The target is the hydrogenase maturation factor HypA from Thermoplasmata, possibly a single domain of it: MHEFSVMSQIIDGLIEESKKWNAVKVEEVFLDLGDFTMLGEEQLKFSYEILSKDTILQGSTLTINHVKGTIECDCGFKGEMSPSEDSPHRIVPILECPKCRGPARIVNGRECTIKNLRLVVPDV

The starting design is a 92-residue minibinder: NDEFMDVLEALMRFIFKGKGGKRYRVFLNELARLLKDPETRERFRERFRELLEKYFGKPVDEGDIDELLKNPDNKDNFARVLRDLFREFFLQ

Predicted complex (target, then binder):
Amino acid sequence: MHEFSVMSQIIDGLIEESKKWNAVKVEEVFLDLGDFTMLGEEQLKFSYEILSKDTILQGSTLTINHVKGTIECDCGFKGEMSPSEDSPHRIVPILECPKCRGPARIVNGRECTIKNLRLVVPDV
Amino acid sequence: NDEFMDVLEALMRFIFKGKGGKRYRVFLNELARLLKDPETRERFRERFRELLEKYFGKPVDEGDIDELLKNPDNKDNFARVLRDLFREFFLQ
């Protein structure tokens, strides 16, 4: 239940942020999800639906933005790399540079963060 | 042969609206591992029954769940049941 636990923590943060603004409704939540997180998008959406019940998030839309995985290597290679769709969830793959087969570093694709939050707040 | 796991699968399929079969299968596999322990299974099954009664306002037999899953208006109540079960058994 890794995605369930991750979403539970995200939802706790969303509720706290909504309280800071005295929000009366949450309309949309925008989540950046990187290729190298190995998190299942549909499992995150399932978790959001059941965890949002009876909270200020109920009835809101979760939009997941895909962040392309990119790597670089000391050999000078820089480029996009995607984990296999068949890779096990929760396991960060060992990344080898496609040019020199040395160790690669992740530049982008580790994101699992709230990009934006659309709230309805009281006027006056 | 596991009638309780069949009920849990039907409920999760209902919440996923019949899509993403590999994805709810991952959750079912994790539940199956958890419920290998007979004491944990009995506790989980008792909590399931209690939460069904809590959210539906009356006792719900496991045999009646298939009929309840035909009504989309029951989706919120089943989602609340799963939420509370998963919080209790997976989030500690």
């Amino acid at each position: 239940m890794h995605e369930f636990s991750v979403m539970s923590q995200i939802i706790d943060g969303l509720i706290e942020e909504s309280k800071k603004w005295n929000a009366v409704k949450v309309e949309e939540v925008f989540l950046d999800l990187g290729d190298f997180t190995m998190l299942g998008e549909e499992q995150l959406k399932f978790s959001y639906e059941i965890l949002s019940k009876d909270t200020i998030l109920q009835g809101s839309t979760l939009t997941i933005n895909h962040v392309k995985g990119t790597i670089e290597c000391d050999c000078g290679f820089k480029g996009e790399m995607s984990p296999s769709e068949d890779s096990p969830h929760r396991i960060v793959p060992i990344l080898e540079c496609p040019k020199c087969r040395g160790p690669a570093r992740i530049v982008n694709g580790r994101e699992c963060t709230i990009k934006n939050l659309r709230l309805v707040v009281p006027d006056v | 042969n596991d009638e309780f796991m069949d009920v849990l699968e039907a409920l999760m399929r209902f919440i996923f609206k019949g899509k993403g079969g590999k994805r709810y299968r991952v959750f079912l596999n994790e539940l199956a591992r958890l419920l290998k322990d007979p004491e944990t299974r009995e506790r989980f099954r008792e909590r399931f029954r209690e939460l069904l009664e809590k959210y539906f306002g009356k006792p719900v037999d496991e045999g009646d769940i298939d009929e309840l899953l035909k009504n989309p208006d029951n989706k919120d109540n089943f989602a609340r049941v799963l939420r509370d079960l998963f919080r209790e058994f997976f989030l500690q």

The site on the target combines helical residues, among them Phe4, Phe46, Ile50 and Leu51, with Met1 in a loop. Around this hydrophobic surface lie the target's charged Glu42, Lys45, Glu49, Lys53 and Asp54. The binder meets it with helices 1, 2 and 5 and its C-terminal loop.

Nothing here was measured: all structures and binding effects are model predictions. Each mutant is compared with the parent sequence, the best design up to that point, and replacements are always in the binder.

## Arg80Tyr

As a variant of the parent sequence, Arg80Tyr is predicted to be a weaker binder. Arg80, in helix 5, lies against target Asp54 and forms a salt bridge with it. Tyrosine cannot supply that charge, a plausible cause of the loss, although the mutant has no reliable pose to inspect. Arg80 stays.

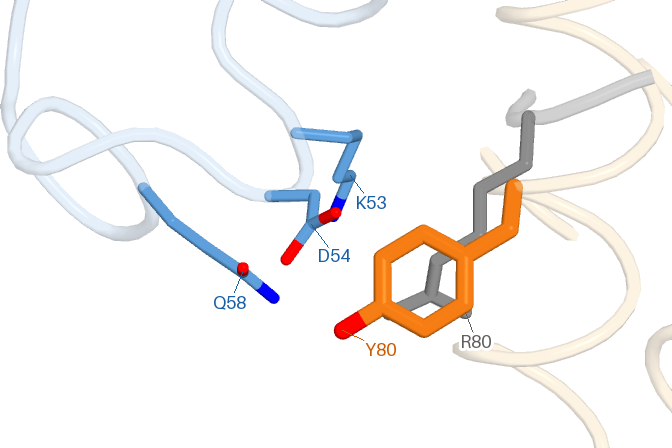
Arg80Tyr near target Lys53, Asp54 and Gln58, with the old side chain in gray, the new in orange and target residues in blue. Throughout, dashed lines are the polar contacts of just the one model drawn; the discussion ignores those that don't recur across predictions.

## Phe86Leu

Relative to the parent sequence, Phe86Leu is predicted to bind far better. In helix 5, Phe86 touches target Met1, Phe4 and Ile50, whereas leucine sits against target Phe4 and Phe46. Binder Phe16 also gains contact with target Glu49 and Ile50, though salt bridges to target Glu49 and Arg90 are lost. The smaller hydrophobic side chain may let the helices settle more snugly. This mutant becomes the parent sequence.

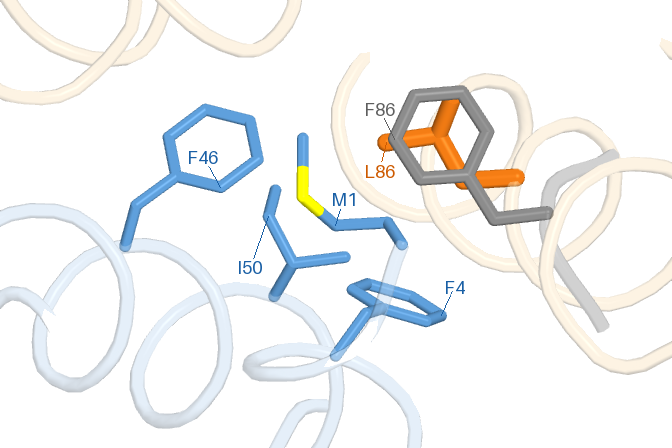
Phe86Leu with target Met1, Phe4, Phe46 and Ile50.

## Val26Leu and Arg83Gln

Judged against the parent sequence, Val26Leu with Arg83Gln confers greatly diminished predicted binding. Val26, in helix 2, touches target Gln43. Arg83, in helix 5, rests on target Ile50 and Leu51, hydrogen-bonds to the backbone of target Lys53 and pairs with target Asp54. Shorter, neutral glutamine is unlikely to do all this, but no dependable pose emerges and the two effects cannot be separated. Both are dropped.

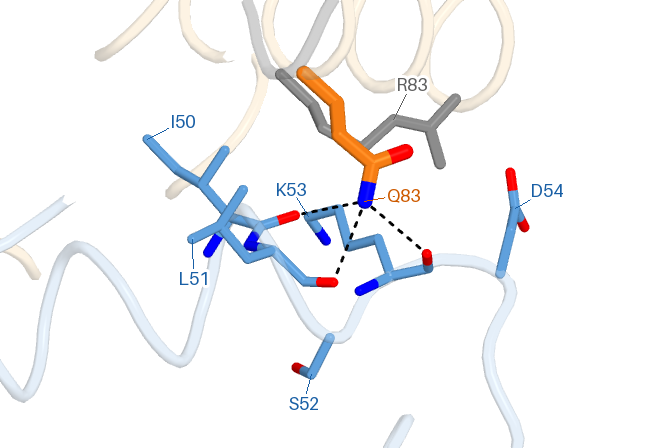
Arg83Gln beside the target stretch from Ile50 to Asp54.

## Leu86Met

The Leu86Met mutant is predicted to bind less tightly than the parent sequence. Methionine keeps target Phe4 but loses target Phe46, and binder Phe27 and Arg87 both lose touch with that Phe4. Hydrophobicity alone seems insufficient here, and leucine's branched shape may fit better between the rings. Leu86 stays.

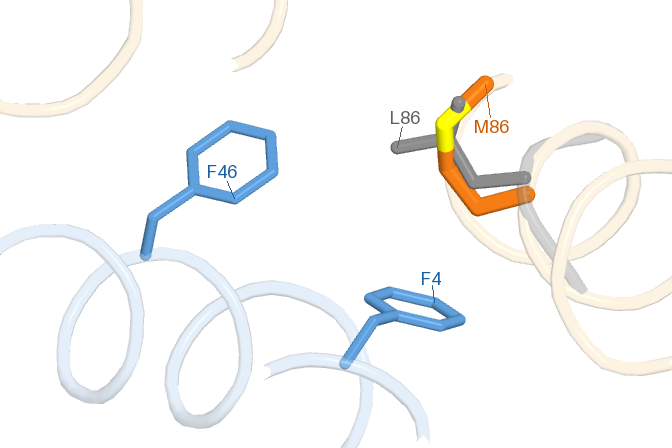
Leu86Met with target Phe4 and Phe46.

## Arg87Ala and Phe90Glu

Carrying Arg87Ala and Phe90Glu, the binder is expected to attach much less firmly, and the model cannot place it with confidence. In helix 5, Arg87 covers target Phe4 and Leu51, and Phe90 covers target Met1 and Phe4. One replacement strips away a long side chain and the other offers a charge to hydrophobic surface, so either could be costly. Neither is kept.

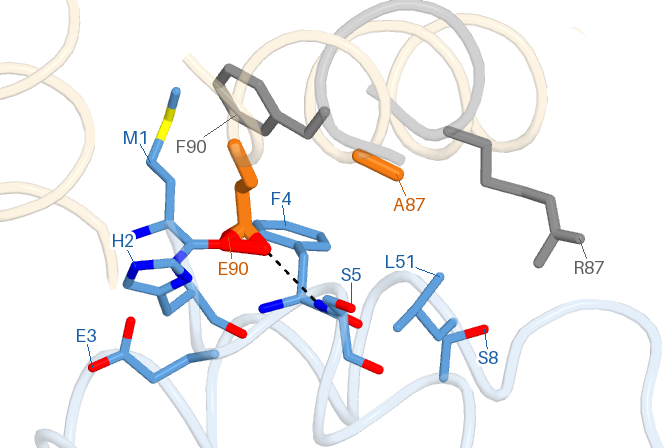
Arg87Ala and Phe90Glu with target residues including Met1, Phe4 and Leu51.

## Arg23Glu

Per the model, Arg23Glu probably lowers affinity. Arg23, in helix 2, forms salt bridges with target Glu42 and Glu49, despite the nearby positive charge of target Lys45. Glutamate still touches target Glu42 and Phe46, but it loses those bridges and puts one acid next to another. This edge of the site appears to prefer a positive partner, and Arg23 remains.

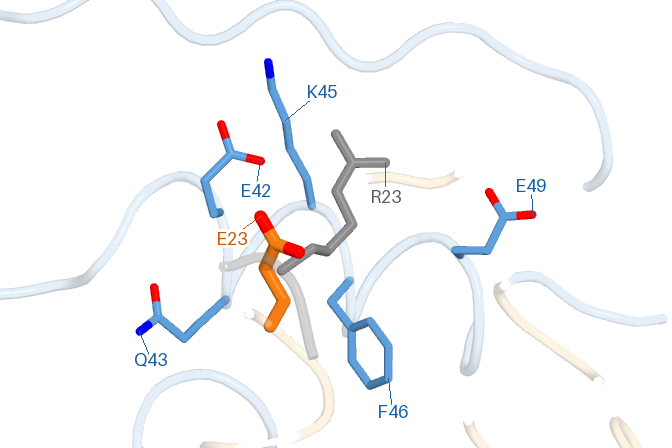
Arg23Glu among target Glu42, Lys45, Phe46 and Glu49.

## Phe27Met and Glu30Asp

As a variant of the parent sequence, Phe27Met with Glu30Asp is a stronger binder in the prediction. Both sit in helix 2. Methionine keeps the phenylalanine's contacts with target Met1, Phe4 and Phe46 and gives up target Gln43, while aspartate touches target Met1 as glutamate does. A flexible chain may fit more easily than a ring, but the contacts do not explain the gain or show which replacement earns it. Both enter the parent sequence.

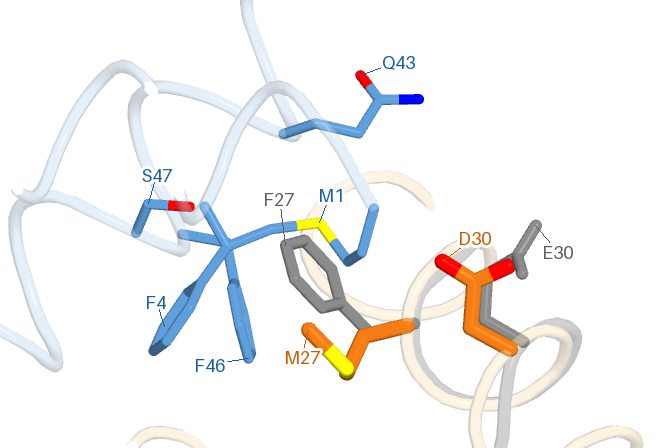
Phe27Met and Glu30Asp with target Met1, Phe4, Gln43 and Phe46.

## Arg23Gln and Tyr24Lys

Relative to the parent sequence, Arg23Gln with Tyr24Lys is predicted to bind worse. Gln23 gains a backbone hydrogen bond to target Gln43 but has no salt bridges to target Glu42 or Glu49. Next door in helix 2, Lys24 touches target Phe46 as the tyrosine does, while binder Leu86 loses that ring. The missing charge at 23 fits the glutamate result, though Lys24 may contribute. Both are set aside.

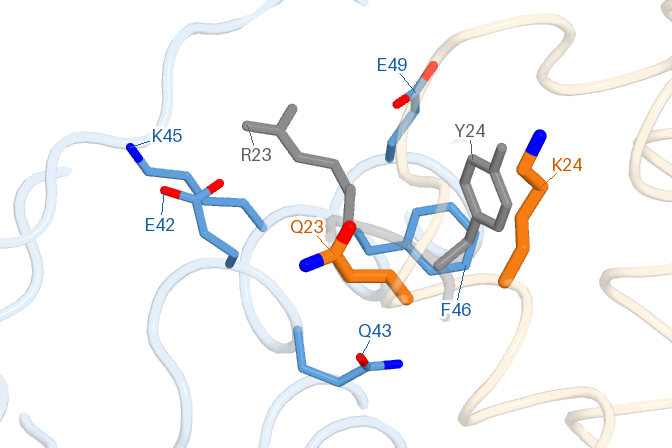
Arg23Gln and Tyr24Lys near target Glu42, Gln43, Phe46 and Glu49.

## Leu91Phe

Judged against the parent sequence, Leu91Phe confers sharply diminished binding in the model. In the C-terminal loop, both side chains touch target Phe4, Ser5 and Ser8. The visible losses lie elsewhere: binder Met27 leaves target Phe4, and binder Leu86 leaves target Phe46. The larger ring may shift the neighboring packing, so Leu91 is retained.

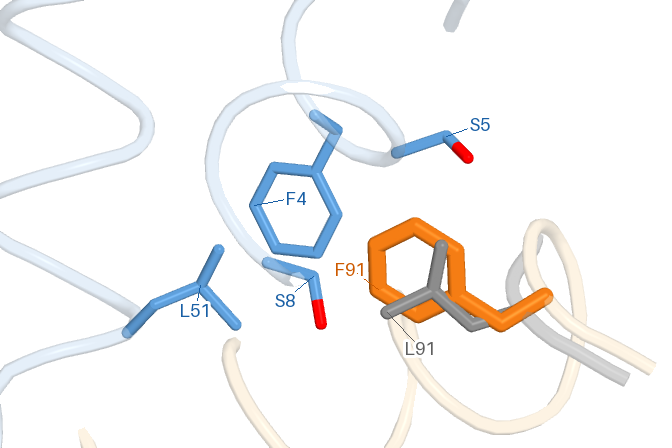
Leu91Phe with target Phe4, Ser5, Ser8 and Leu51.

## Leu86Trp

The Leu86Trp mutant is predicted to bind much less tightly than the parent sequence. Tryptophan reaches target Met1 and Ile50 as well as Phe4 and Phe46. However, binder Phe16 loses target Glu49 and Ile50, and binder Arg23 loses its salt bridge to target Glu42. As with the original phenylalanine, a bulky ring may make its own contacts at its neighbors' expense. Leu86 stays.

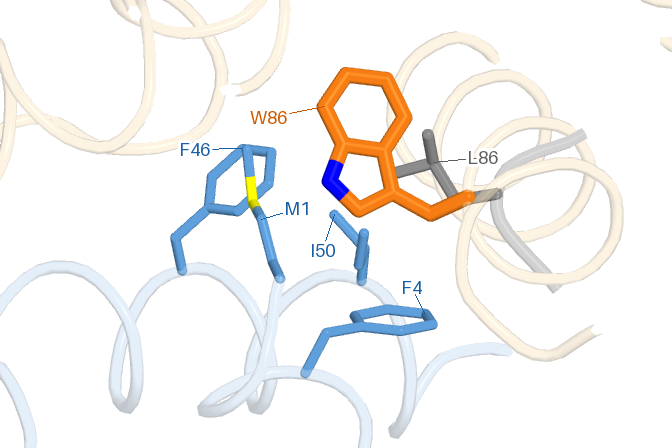
Leu86Trp with target Met1, Phe4, Phe46 and Ile50.

## Tyr24Arg and Asp30Ile

Carrying Tyr24Arg and Asp30Ile, the binder is expected to attach less firmly. Tyr24 lies against target Phe46, whereas arginine finds no lasting partner on the target. Ile30 simply keeps the contact with target Met1, and binder Lys19 loses a salt bridge to target Glu49. Losing the aromatic contact may matter, but neither replacement is isolated. Neither is carried forward.

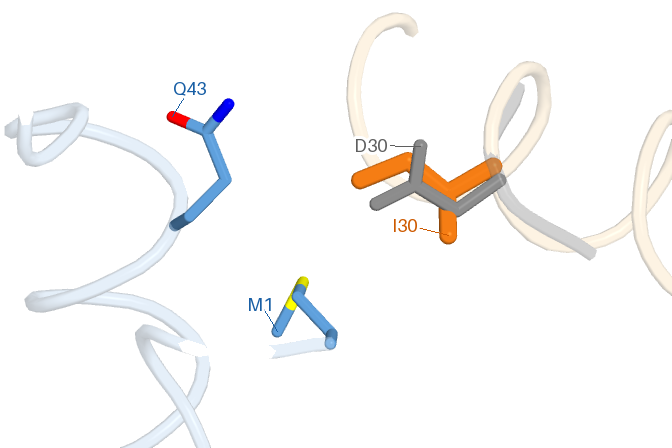
Asp30Ile near target Met1 and Gln43, with the old binder laid onto the new pose.

## Arg87Asn

Per the model, Arg87Asn probably lowers affinity severely, and no reliable pose results. Arg87 rests on target Leu51 without a salt bridge to the target, so its value may lie in its long aliphatic stem. Asparagine, like the alanine tried earlier, lacks that reach. Arg87 is kept.

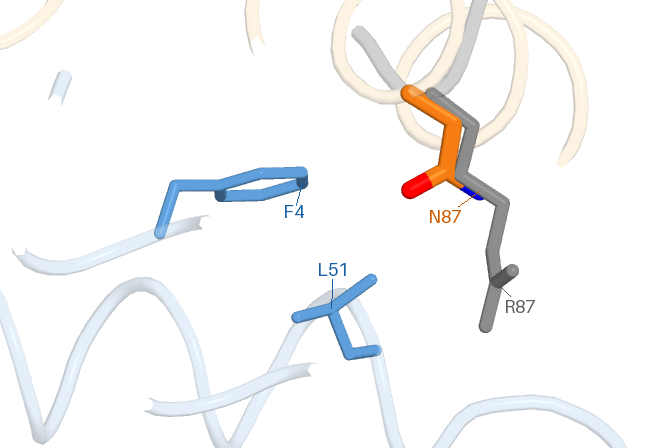
Arg87Asn with target Phe4 and Leu51.

## Lys75Met and Leu91Ile

As a variant of the parent sequence, Lys75Met with Leu91Ile is predicted to be a far weaker binder. Lys75, in helix 5, only grazes target Glu49, and methionine makes no stable contact. Ile91 keeps target Phe4 and Ser8 but loses Ser5, and binder Met27 leaves target Phe4. Together with Leu91Phe, this suggests that shape matters at 91, although Met75 could share the blame. Both are rejected.

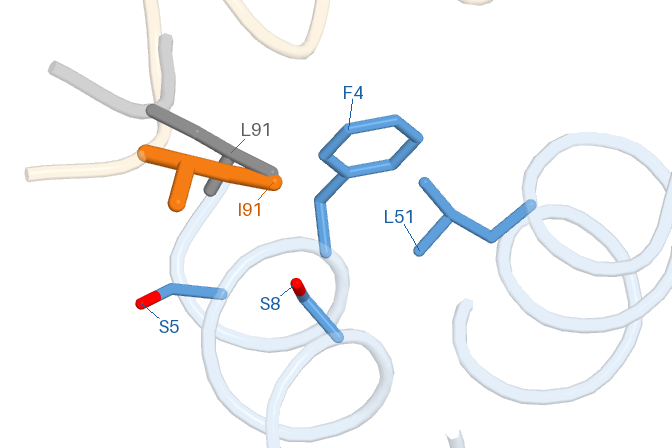
Leu91Ile with target Phe4, Ser5, Ser8 and Leu51.

## Arg83His

Relative to the parent sequence, Arg83His is expected to bind far worse, with no trustworthy pose. Histidine is shorter than arginine and mostly neutral. It is unlikely to lie across target Ile50 and Leu51 and still reach the target's Lys53 backbone and Asp54 carboxylate. This single replacement shows that position 83 is sensitive in its own right, and Arg83 stays.

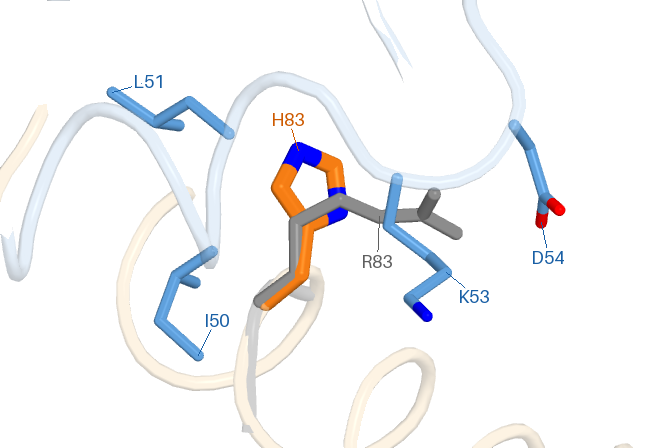
Arg83His with target Ile50, Leu51, Lys53 and Asp54, the mutant laid onto the earlier design's pose.

## Phe16Trp and Leu86Asn

Judged against the parent sequence, Phe16Trp with Leu86Asn confers greatly diminished predicted binding, and its placement is uncertain. Phe16, in helix 1, contacts target Phe46, Glu49 and Ile50, where tryptophan may be too large. Asparagine would put a polar amide where Leu86 meets target Phe4 and Phe46. Either could spoil the hydrophobic center, and both are dropped.

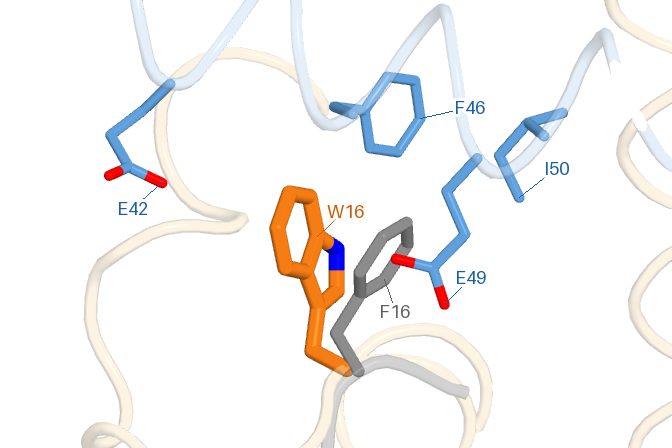
Phe16Trp with target Glu42, Phe46, Glu49 and Ile50, the mutant laid onto the earlier design's pose.

## Ala79Val

The Ala79Val mutant is predicted to bind more tightly than the parent sequence. Ala79, in helix 5, hardly reaches target Lys53, whereas valine packs against both that residue and target Ile50. Binder Arg80 also comes into contact with target Lys53, despite their like charges. The added methyl groups probably fill spare room at the interface. Val79 joins the parent sequence.

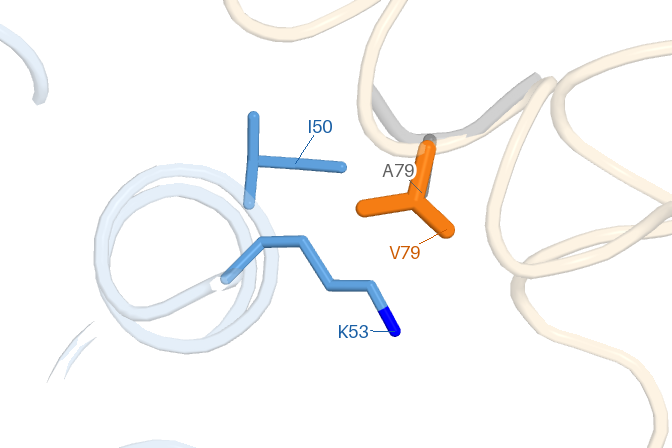
Ala79Val with target Ile50 and Lys53.

## Arg83Leu

Carrying Arg83Leu, the binder is expected to attach much less firmly, and the model settles on no clear pose. Leucine could in principle cover target Ile50 and Leu51, but its side chain cannot bond to the target's Lys53 backbone or pair with Asp54. Along with glutamine and histidine, it suggests that arginine's length and charged tip are needed together. Arg83 remains.

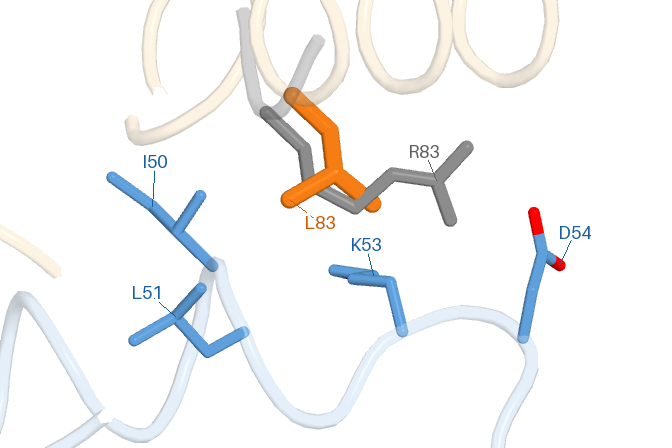
Arg83Leu with target Ile50, Leu51, Lys53 and Asp54.

## Arg23Tyr

Per the model, Arg23Tyr probably lowers affinity by a wide margin. Tyrosine touches target Gln43 and Phe46 but gives up target Lys45 and the salt bridge to target Glu42, and binder Val26 loses target Met1. Every replacement tried here removes the positive charge, and a rigid ring may add a poor fit to that loss. Arg23 is retained.

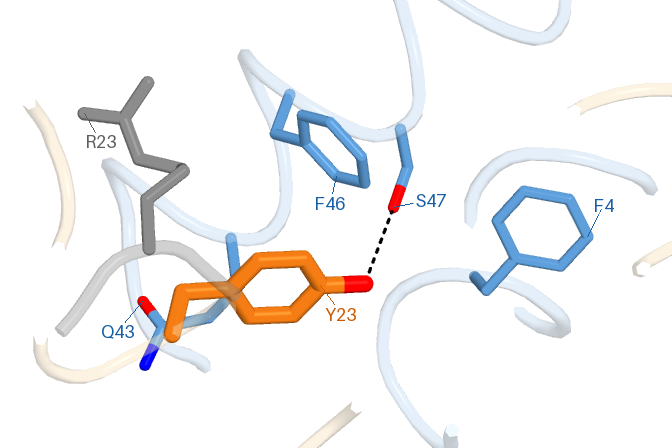
Arg23Tyr with target Phe4, Gln43, Phe46 and Ser47, the old binder laid onto the new pose.

## Met27Leu

As a variant of the parent sequence, Met27Leu is a far weaker binder in the prediction. Methionine spans target Met1 and Phe46, whereas leucine touches only Phe46. Binder Val26 also loses target Met1, and binder Arg83 loses contact with target Leu51. Phenylalanine at 27 reaches both Met1 and Phe46 too, so leucine probably lacks the necessary reach. Met27 stays.

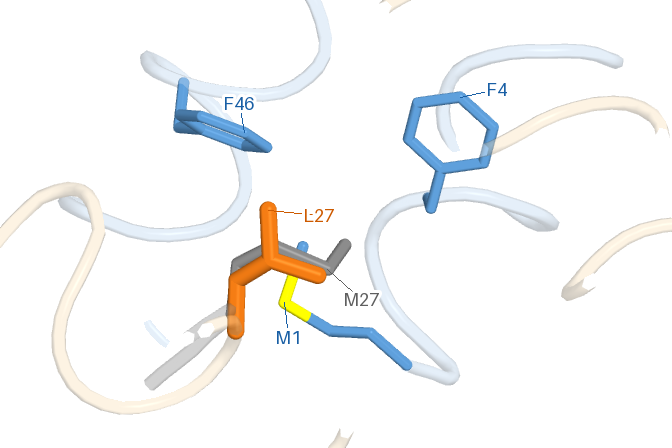
Met27Leu with target Met1, Phe4 and Phe46.

## What the target wants

The best design overall carries Phe27Met, Glu30Asp, Ala79Val and Phe86Leu. It is predicted to bind far better than the start, through a confidently modeled interface: NDEFMDVLEALMRFIFKGKGGKRYRVMLNDLARLLKDPETRERFRERFRELLEKYFGKPVDEGDIDELLKNPDNKDNFVRVLRDLLREFFLQ

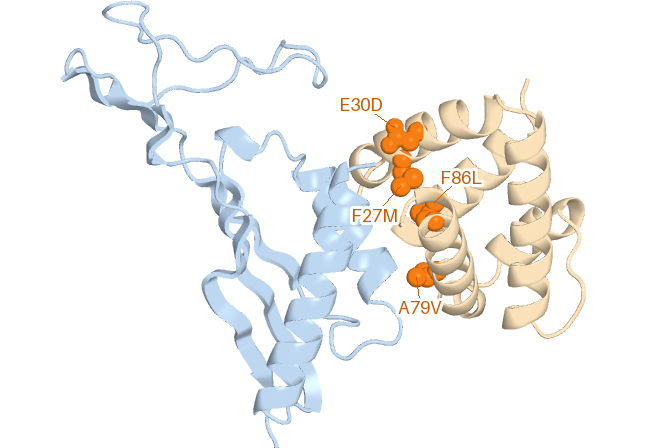
The final complex, with the target in pale blue, the binder in pale orange and the side chains that differ from the start as orange spheres.

The predictions favor closely fitted hydrophobic side chains over the target's Met1, Phe4, Phe46 and Ile50. On the binder, that means leucine at 86 and 91, methionine rather than leucine at 27, and valine rather than alanine at 79. Binder Phe16, Tyr24, Val26 and Asp30 also line this surface, but they were changed only in pairs, so their individual needs are less certain.

Around that center, the predictions favor binder arginines: Arg23 for target Glu42, Arg80 for target Asp54, and Arg87 lying over target Leu51. Arg83 combines packing on target Ile50 and Leu51 with a backbone hydrogen bond to target Lys53 and a salt bridge to target Asp54, and no alternative tried comes close.

The model disfavors shortening or neutralizing these arginines, placing an acid beside target Glu42, and putting aromatic rings at binder positions 86 or 91. A larger side chain appears to help where there is room, as at 79, but extra contacts are no gain when they cost the neighbors theirs.